# Substitutions in a minibinder against a YlxR family protein

The target is a YlxR family protein: MGNYPASGARAESKTPWGKEPGDGAGDASRDRPERKGPVRTCVACREEAGRAELIRFVRRPDGSVVVDASGRQPGRGAYLHAAPACLELARKRRALDRALGAPVPPEVWSQIER

Starting minibinder: PPKKYRYRFRGRWYSREEILALLPKMSPKMARFAREVIRYADEPRLDKFEAPKGFAVVRLKDGVIWLNPLQ

Predicted starting complex, target first:
């Protein structure tokens, strides 16, 4: 398929010319992390993703709940996609509270702004 | 507001200056998005930023801004 047997673009690829650059999403493959490393499950959408794509929330040993920007704080973690839909769903359904076994205080949510 | 932000892009953390140096390696649409986010963060008025279709920004008041293409 494509423009010629060996594709120049072939071929590089297919389709021919119908393979046009981006719509509103752009070339997302260039802008996303590689898919290796540990995976975790987003507590809102329940899909797996690389940990690098997810925000970690942690219940620290002293019982406090915080956003763990470094990813290295000790304690039980729970993970959400860094995307508005997952953040809103988790807040509405209290998914972090259940996953962490503790209420997530409003100031934690106020640290995350769209 | 924090005195400086760190930026999360492609699973890694960058300073403001490091992310600016990466703009040529992003897709053109992503680079425009990232530059605008940085401009709003610098002023600062990131609370007024509206992400264009296909992108999201998530920020933490205490210093982290996630730059995300949406699927």
């Amino acid at each position: 398929m494509g423009n010629y047997p060996a594709s120049g673009a072939r071929a590089e690829s297919k389709t021919p010319w119908g393979k046009e650059p981006g719509d509103g999403a752009g070339d997302a493959s260039r802008d996303r992390p590689e898919r290796k490393g540990p995976v975790r499950t987003c507590v809102a959408c329940r899909e797996e993703a690389g940990r690098a794509e997810l925000i970690r929330f942690v219940r620290r040993p002293d019982g406090s709940v915080v956003v763990d920007a470094s990813g290295r704080q000790p304690g039980r973690g729970a993970y959400l996609h860094a995307a508005p839909a997952c953040l809103e769903l988790a807040r509405k359904r209290r998914a972090l509270d259940r996953a962490l076994g503790a209420p997530v205080p409003p100031e934690v949510w106020s640290q995350i702004e769209r | 507001p924090p005195k400086k932000y760190r930026y999360r892009f492609r699973g890694r953390w960058y300073s403001r200056e490091e992310i600016l140096a990466l703009l040529p390696k992003m897709s053109p649409k992503m680079a425009r998005f990232a530059r605008e986010v940085i401009r709003y963060a610098d002023e600062p008025r990131l609370d007024k930023f509206e992400a264009p279709k296909g992108f999201a920004v998530v920020r933490l008041k205490d210093g982290v801004i996630w730059l995300n293409p949406l699927q």

Every structure and effect on binding below is a computational prediction, not a measurement.

## R12K

R12K is expected to reduce affinity relative to the starting design, which is the current lead. Binder Arg12, in strand 2, has no consistent target contact, yet lysine leaves the binding mode uncertain. The charge is conserved, and the contacts don't explain the loss.

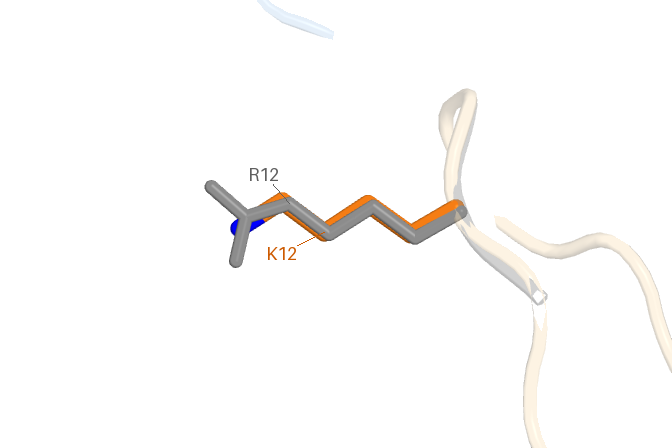
R12K on the lead's pose, with the old side chain gray and the new one orange; target residues, blue in close-ups, are too distant to appear. In every panel, a dashed line is a polar contact in that particular model; the discussion ignores those that don't recur across predictions.

## L60N

Predicted affinity is much lower with L60N. In binder strand 3, Leu60 rests against target Val67 and Ile112, whereas the mutant cannot be placed reliably. A polar amide probably suits these hydrophobic neighbors poorly.

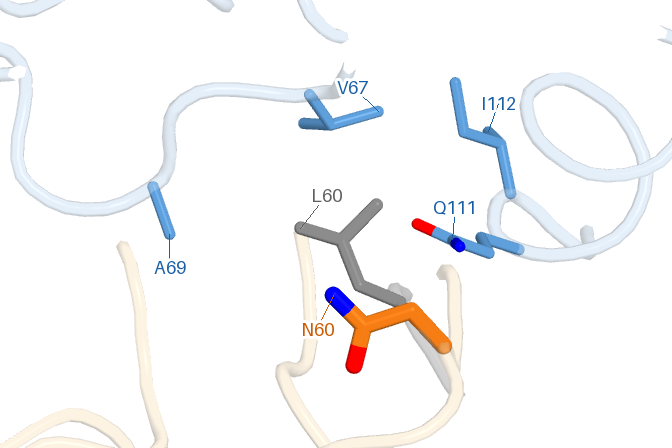
L60N on the lead's pose, with target Val67, Ala69, Gln111 and Ile112.

## L60A

L60A also scores far below the current lead, again without a dependable pose. Alanine is nonpolar but short, suggesting that binder position 60 also needs enough bulk to reach target Val67 and Ile112.

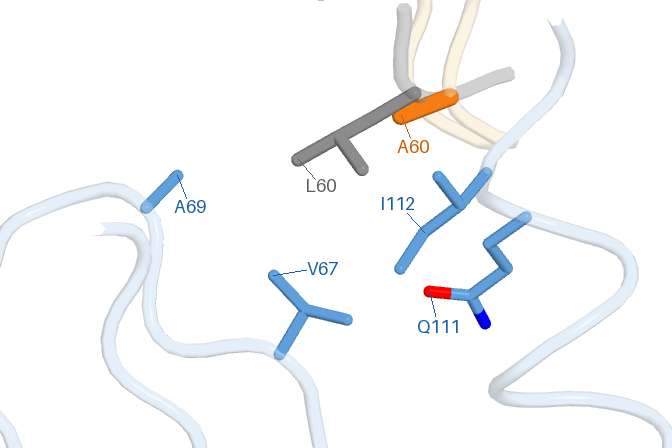
L60A on the lead's pose, with target Val67, Ala69, Gln111 and Ile112.

## P69S

P69S leaves predicted affinity about unchanged. Pro69, in a binder loop, lies against target Asp31. With serine the binder shifts and that contact fades, so it appears dispensable. The current lead keeps proline.

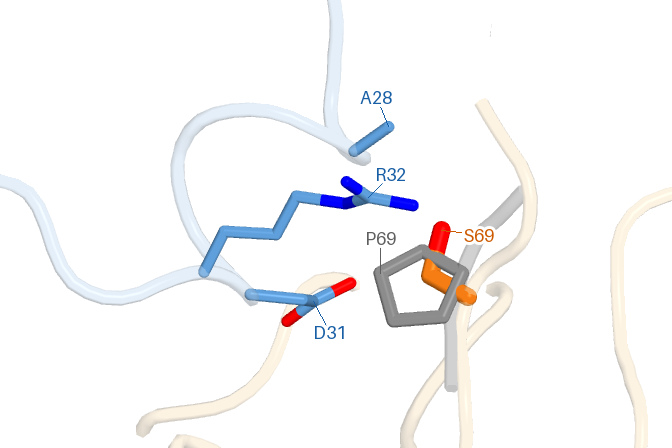
P69S with target Ala28, Asp31 and Arg32.

## P69Y

P69Y scores about level with the current lead and is not kept. Tyrosine touches target Asp31 as proline does, and in a shifted pose binder Arg10 picks up target Arg30. Position 69 seems to tolerate both small and large side chains.

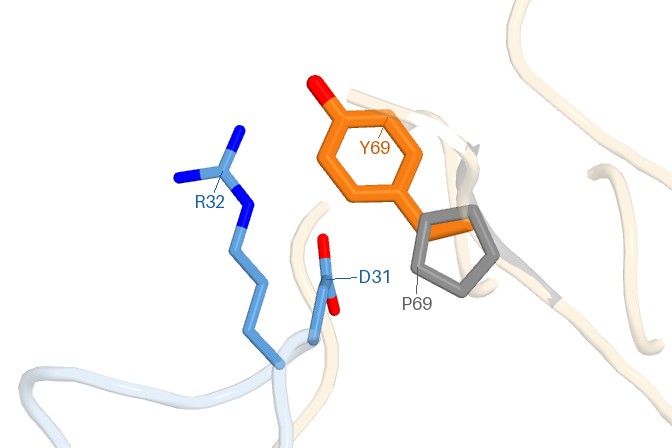
P69Y in the mutant's pose, with target Asp31 and Arg32.

## V57L

V57L is predicted to stabilize the complex and becomes the current lead. Valine at this binder loop position grazes target Arg114, while leucine brushes both Glu113 and Arg114. Such light contacts explain little, though the longer side chain may help through the accompanying change in pose.

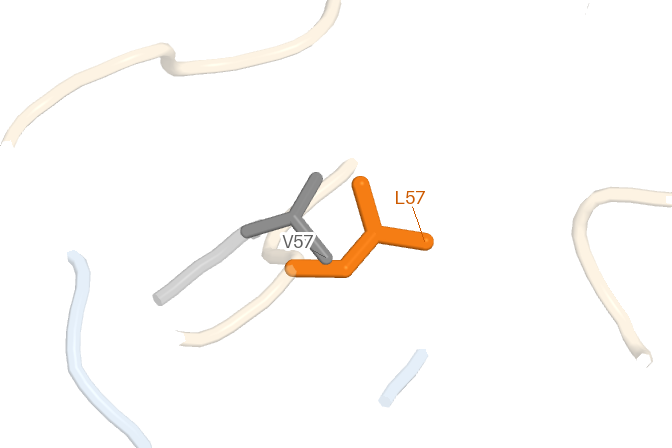
V57L, with no target residue near enough to show.

## W13V

Adding W13V makes predicted affinity decrease sharply. Trp13, in binder strand 2, only skims target Ala69 in the current lead, but the valine mutant has no well-defined placement. That marginal contact hardly accounts for so large a drop.

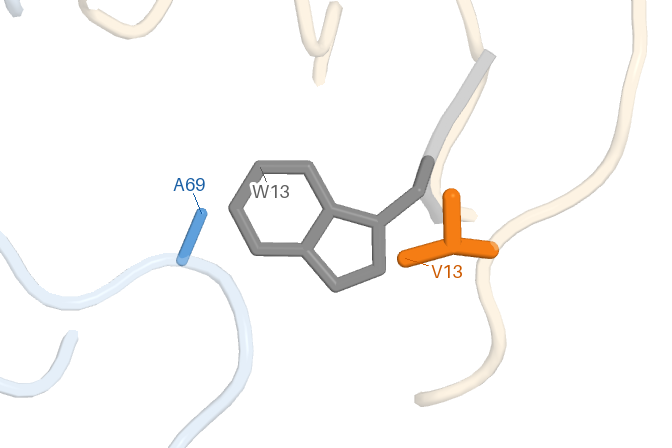
W13V with target Ala69.

## R8V+W13V

R8V+W13V is expected to enhance affinity greatly, and both substitutions join V57L in the current lead. In binder strand 1, Arg8 lightly touches target Ala52, while Val8 has no lasting contact. Binder Val13 grazes target Ala69 and Ser70.

The gains lie elsewhere. Binder Gly11 forms a backbone-to-backbone hydrogen bond with target Ala52, and binder Val64 and Trp66 settle against target Ala69 and Val67, respectively. Binder Ser27 and Pro69 give up their packing with target Asp27 and Asp31.

Valine favors strands, so the pair may help the hairpin around binder Gly11 sit closer to the target. The effect of W13V evidently depends on position 8, but without a mutant carrying R8V alone, we can't tell whether both are needed.

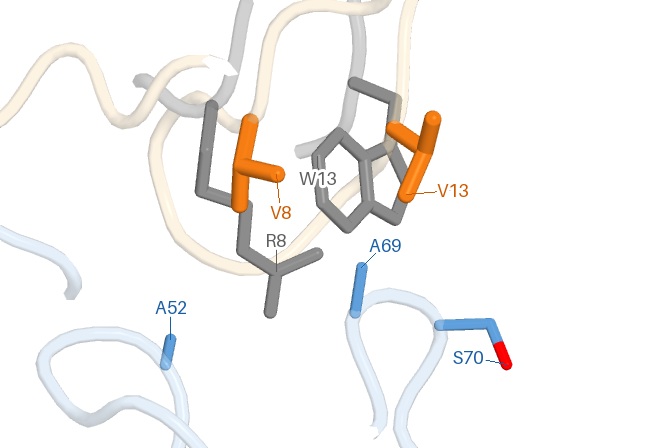
R8V+W13V with target Ala52, Ala69 and Ser70.

## V58Y

V58Y is predicted to destabilize the complex severely. Val58, in binder strand 3, fits against target Ala82 and Leu87. Tyrosine also reaches Ala83, Pro84 and Arg114, but the binder moves. Its Gly11 and Lys61 lose hydrogen bonds to target Ala52 and Ser110, and its Arg12 approaches the like-charged target Lys36. The ring is probably too large, adding local contacts at the expense of the overall fit.

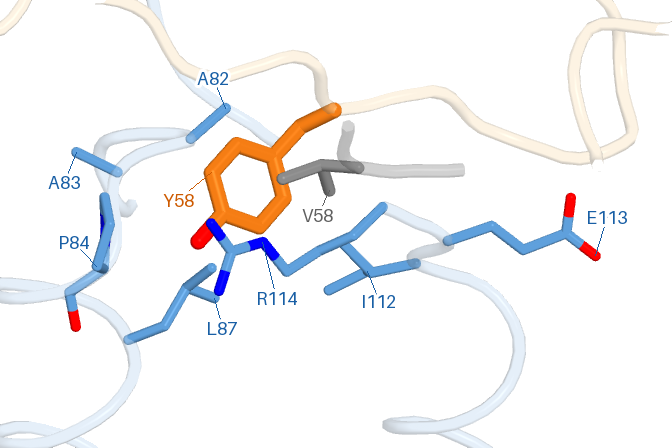
V58Y with target residues including Ala82, Pro84, Leu87 and Arg114.

## L60D+W66Y

L60D+W66Y scores far below the current lead. Binder Leu60 contacts target Val67 and Ile112, and Trp66, in binder strand 4, covers target Ile55, Val67, Ala69 and Ala82. The mutant yields no trustworthy pose. Burying a carboxylate is probably costly, consistent with the other Leu60 mutants, but either substitution could contribute.

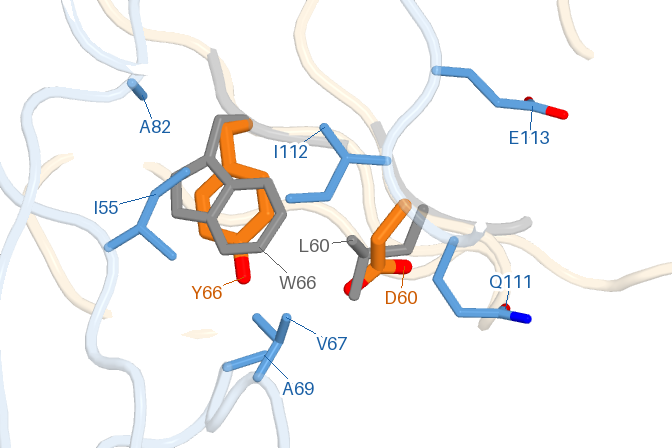
L60D+W66Y on the lead's pose, with target residues including Ile55, Val67, Ala82 and Ile112.

## P44G+W66Y

With P44G+W66Y, predicted affinity is much lower. Binder loop position 44 makes no regular target contact with either residue. Binder Tyr66 keeps target Ile55 and Ala82 but loses Val67 and Ala69, and the altered pose lacks the binder's Gly11 hydrogen bond and Val64 packing. The smaller ring may cover the patch less well, and glycine may loosen the fold, but the two effects can't be separated.

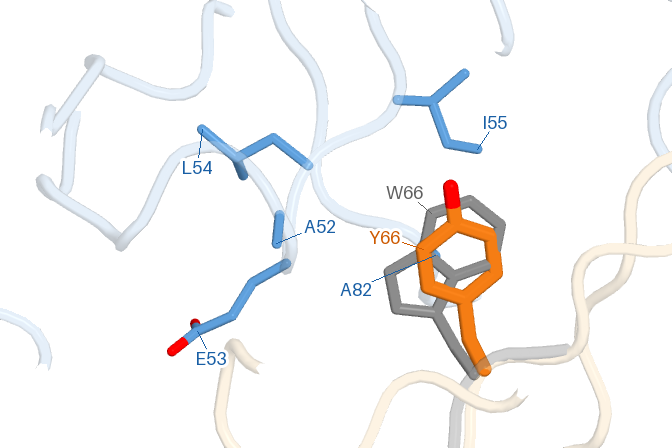
W66Y in the mutant's pose, with target Ala52, Glu53, Leu54, Ile55 and Ala82.

## A56E+Q71Y

A56E+Q71Y is expected to reduce affinity substantially. Binder loop residue 56 touches target Pro84 either way. The binder's terminal Gln71 lies against target His81 and hydrogen bonds to it, whereas Tyr71 meets target Arg10 instead. The binder repositions, and its Ser27 and Met30 let go of target Asp31. These losses may explain the result, though neither substitution is tested alone.

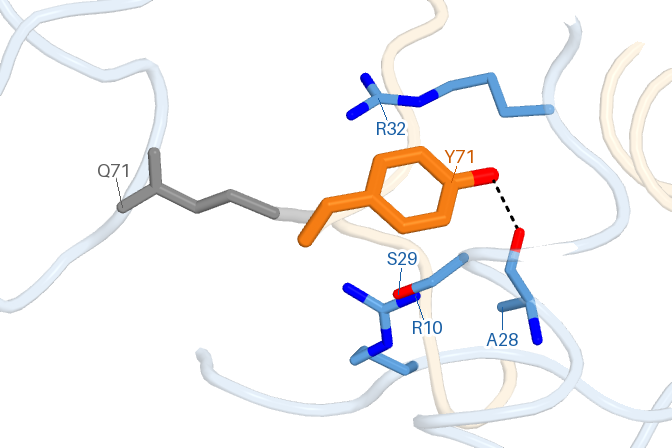
Q71Y in the mutant's pose, with target Arg10, Ala28, Ser29 and Arg32.

## R59P

Predicted affinity decreases steeply with R59P. Arg59, in binder strand 3, holds target Glu113 through a backbone hydrogen bond, packing and a salt bridge. Proline has neither a charge nor a backbone NH and tends to distort strands, any of which could explain why no clear binding mode emerges.

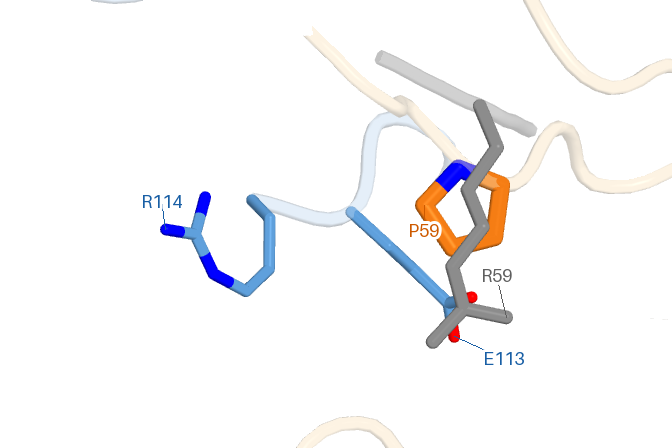
R59P on the lead's pose, with target Glu113 and Arg114.

## R10W

R10W scores below the current lead. The binder's Arg10 sits in a loop against target Asp31 and Pro33. Tryptophan instead meets target Pro16 and Trp17, the latter also touching binder Phe9 and Met26. In the changed pose, binder Lys61 and Trp66 lose target Ser110 and Val67, respectively. The new hydrophobic cluster apparently doesn't repay those losses.

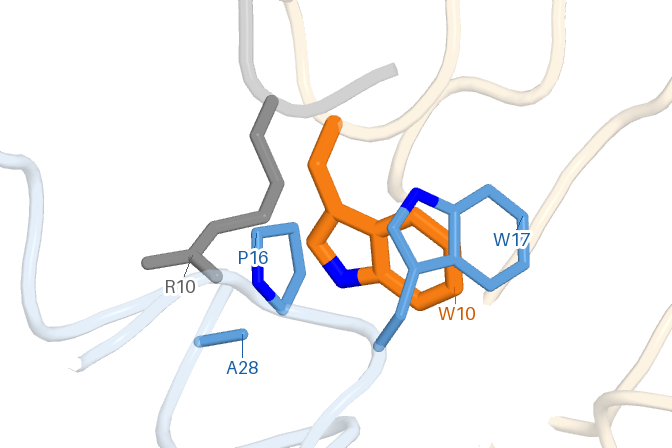
R10W in the mutant's pose, with target Pro16, Trp17 and Ala28.

## Q71F

Q71F is predicted to destabilize the complex. Binder residue 71 leaves target His81 for Arg32. Phenylalanine's side chain cannot replace glutamine's hydrogen bond, and since tyrosine also abandons His81, a flexible amide seems to fit better than a ring.

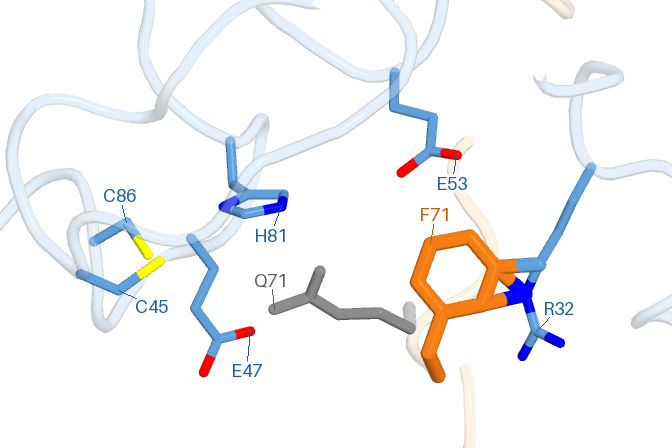
Q71F with target residues including Arg32, Glu53 and His81.

## L57W

Predicted affinity is lower for L57W. Tryptophan presses against target Glu113 and Arg114, which leucine only brushes, and the pose changes. Despite some new contacts, including a hydrogen bond from binder Trp66 to target Ala52, the binder loses the Gly11, Val64 and Trp66 interactions gained with R8V+W13V. Leucine may offer more reach than valine without tryptophan's disruptive bulk.

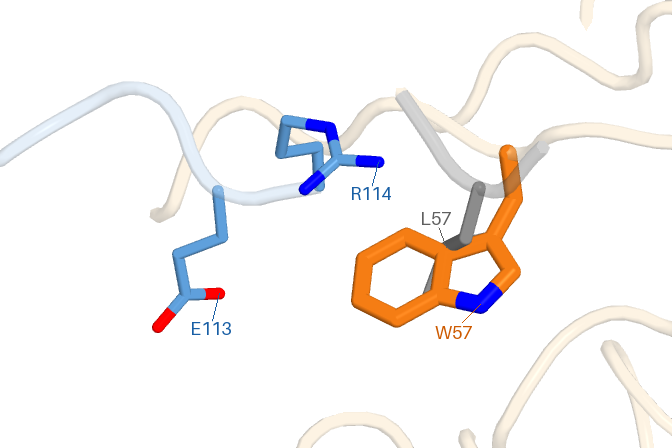
L57W in the mutant's pose, with target Glu113 and Arg114.

## R8V+W13V+V57L

The best design of the series carries R8V+W13V+V57L. It scores far above the starting design, and its interface is predicted with confidence.

Final sequence: PPKKYRYVFRGRVYSREEILALLPKMSPKMARFAREVIRYADEPRLDKFEAPKGFALVRLKDGVIWLNPLQ

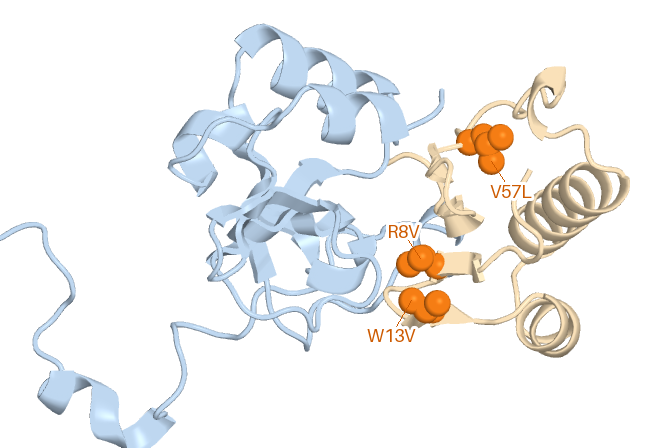
The final complex, with the target pale blue, the binder pale orange and the R8V+W13V+V57L side chains as orange spheres.

## What this target wants from a binder

The predictions favor a closely fitted hydrophobic center. On the binder, that means compact Val58 against target Ala82 and Leu87, Leu60 against target Val67 and Ile112, and probably the broad Trp66 ring across target Ile55, Val67, Ala69 and Ala82.

Polar contacts surround this center in the model. Binder Arg59, Lys61 and Gly11 pair backbones with target Glu113, Gln111 and Ala52, respectively, with Arg59 adding a salt bridge. Binder Gln71 hydrogen bonds to target His81, while binder Arg10, Ser27 and Met30 gather around target Asp31.

At the binder's periphery, the predictions prefer leucine at 57, arginine over lysine at 12, and valines at 8 and 13 together, while position 69 looks permissive. They disfavor small or polar residues at 60, proline at 59, W13V alone, and the aromatic substitutions tried at 10, 57, 58 and 71, which gain new contacts while giving up existing ones.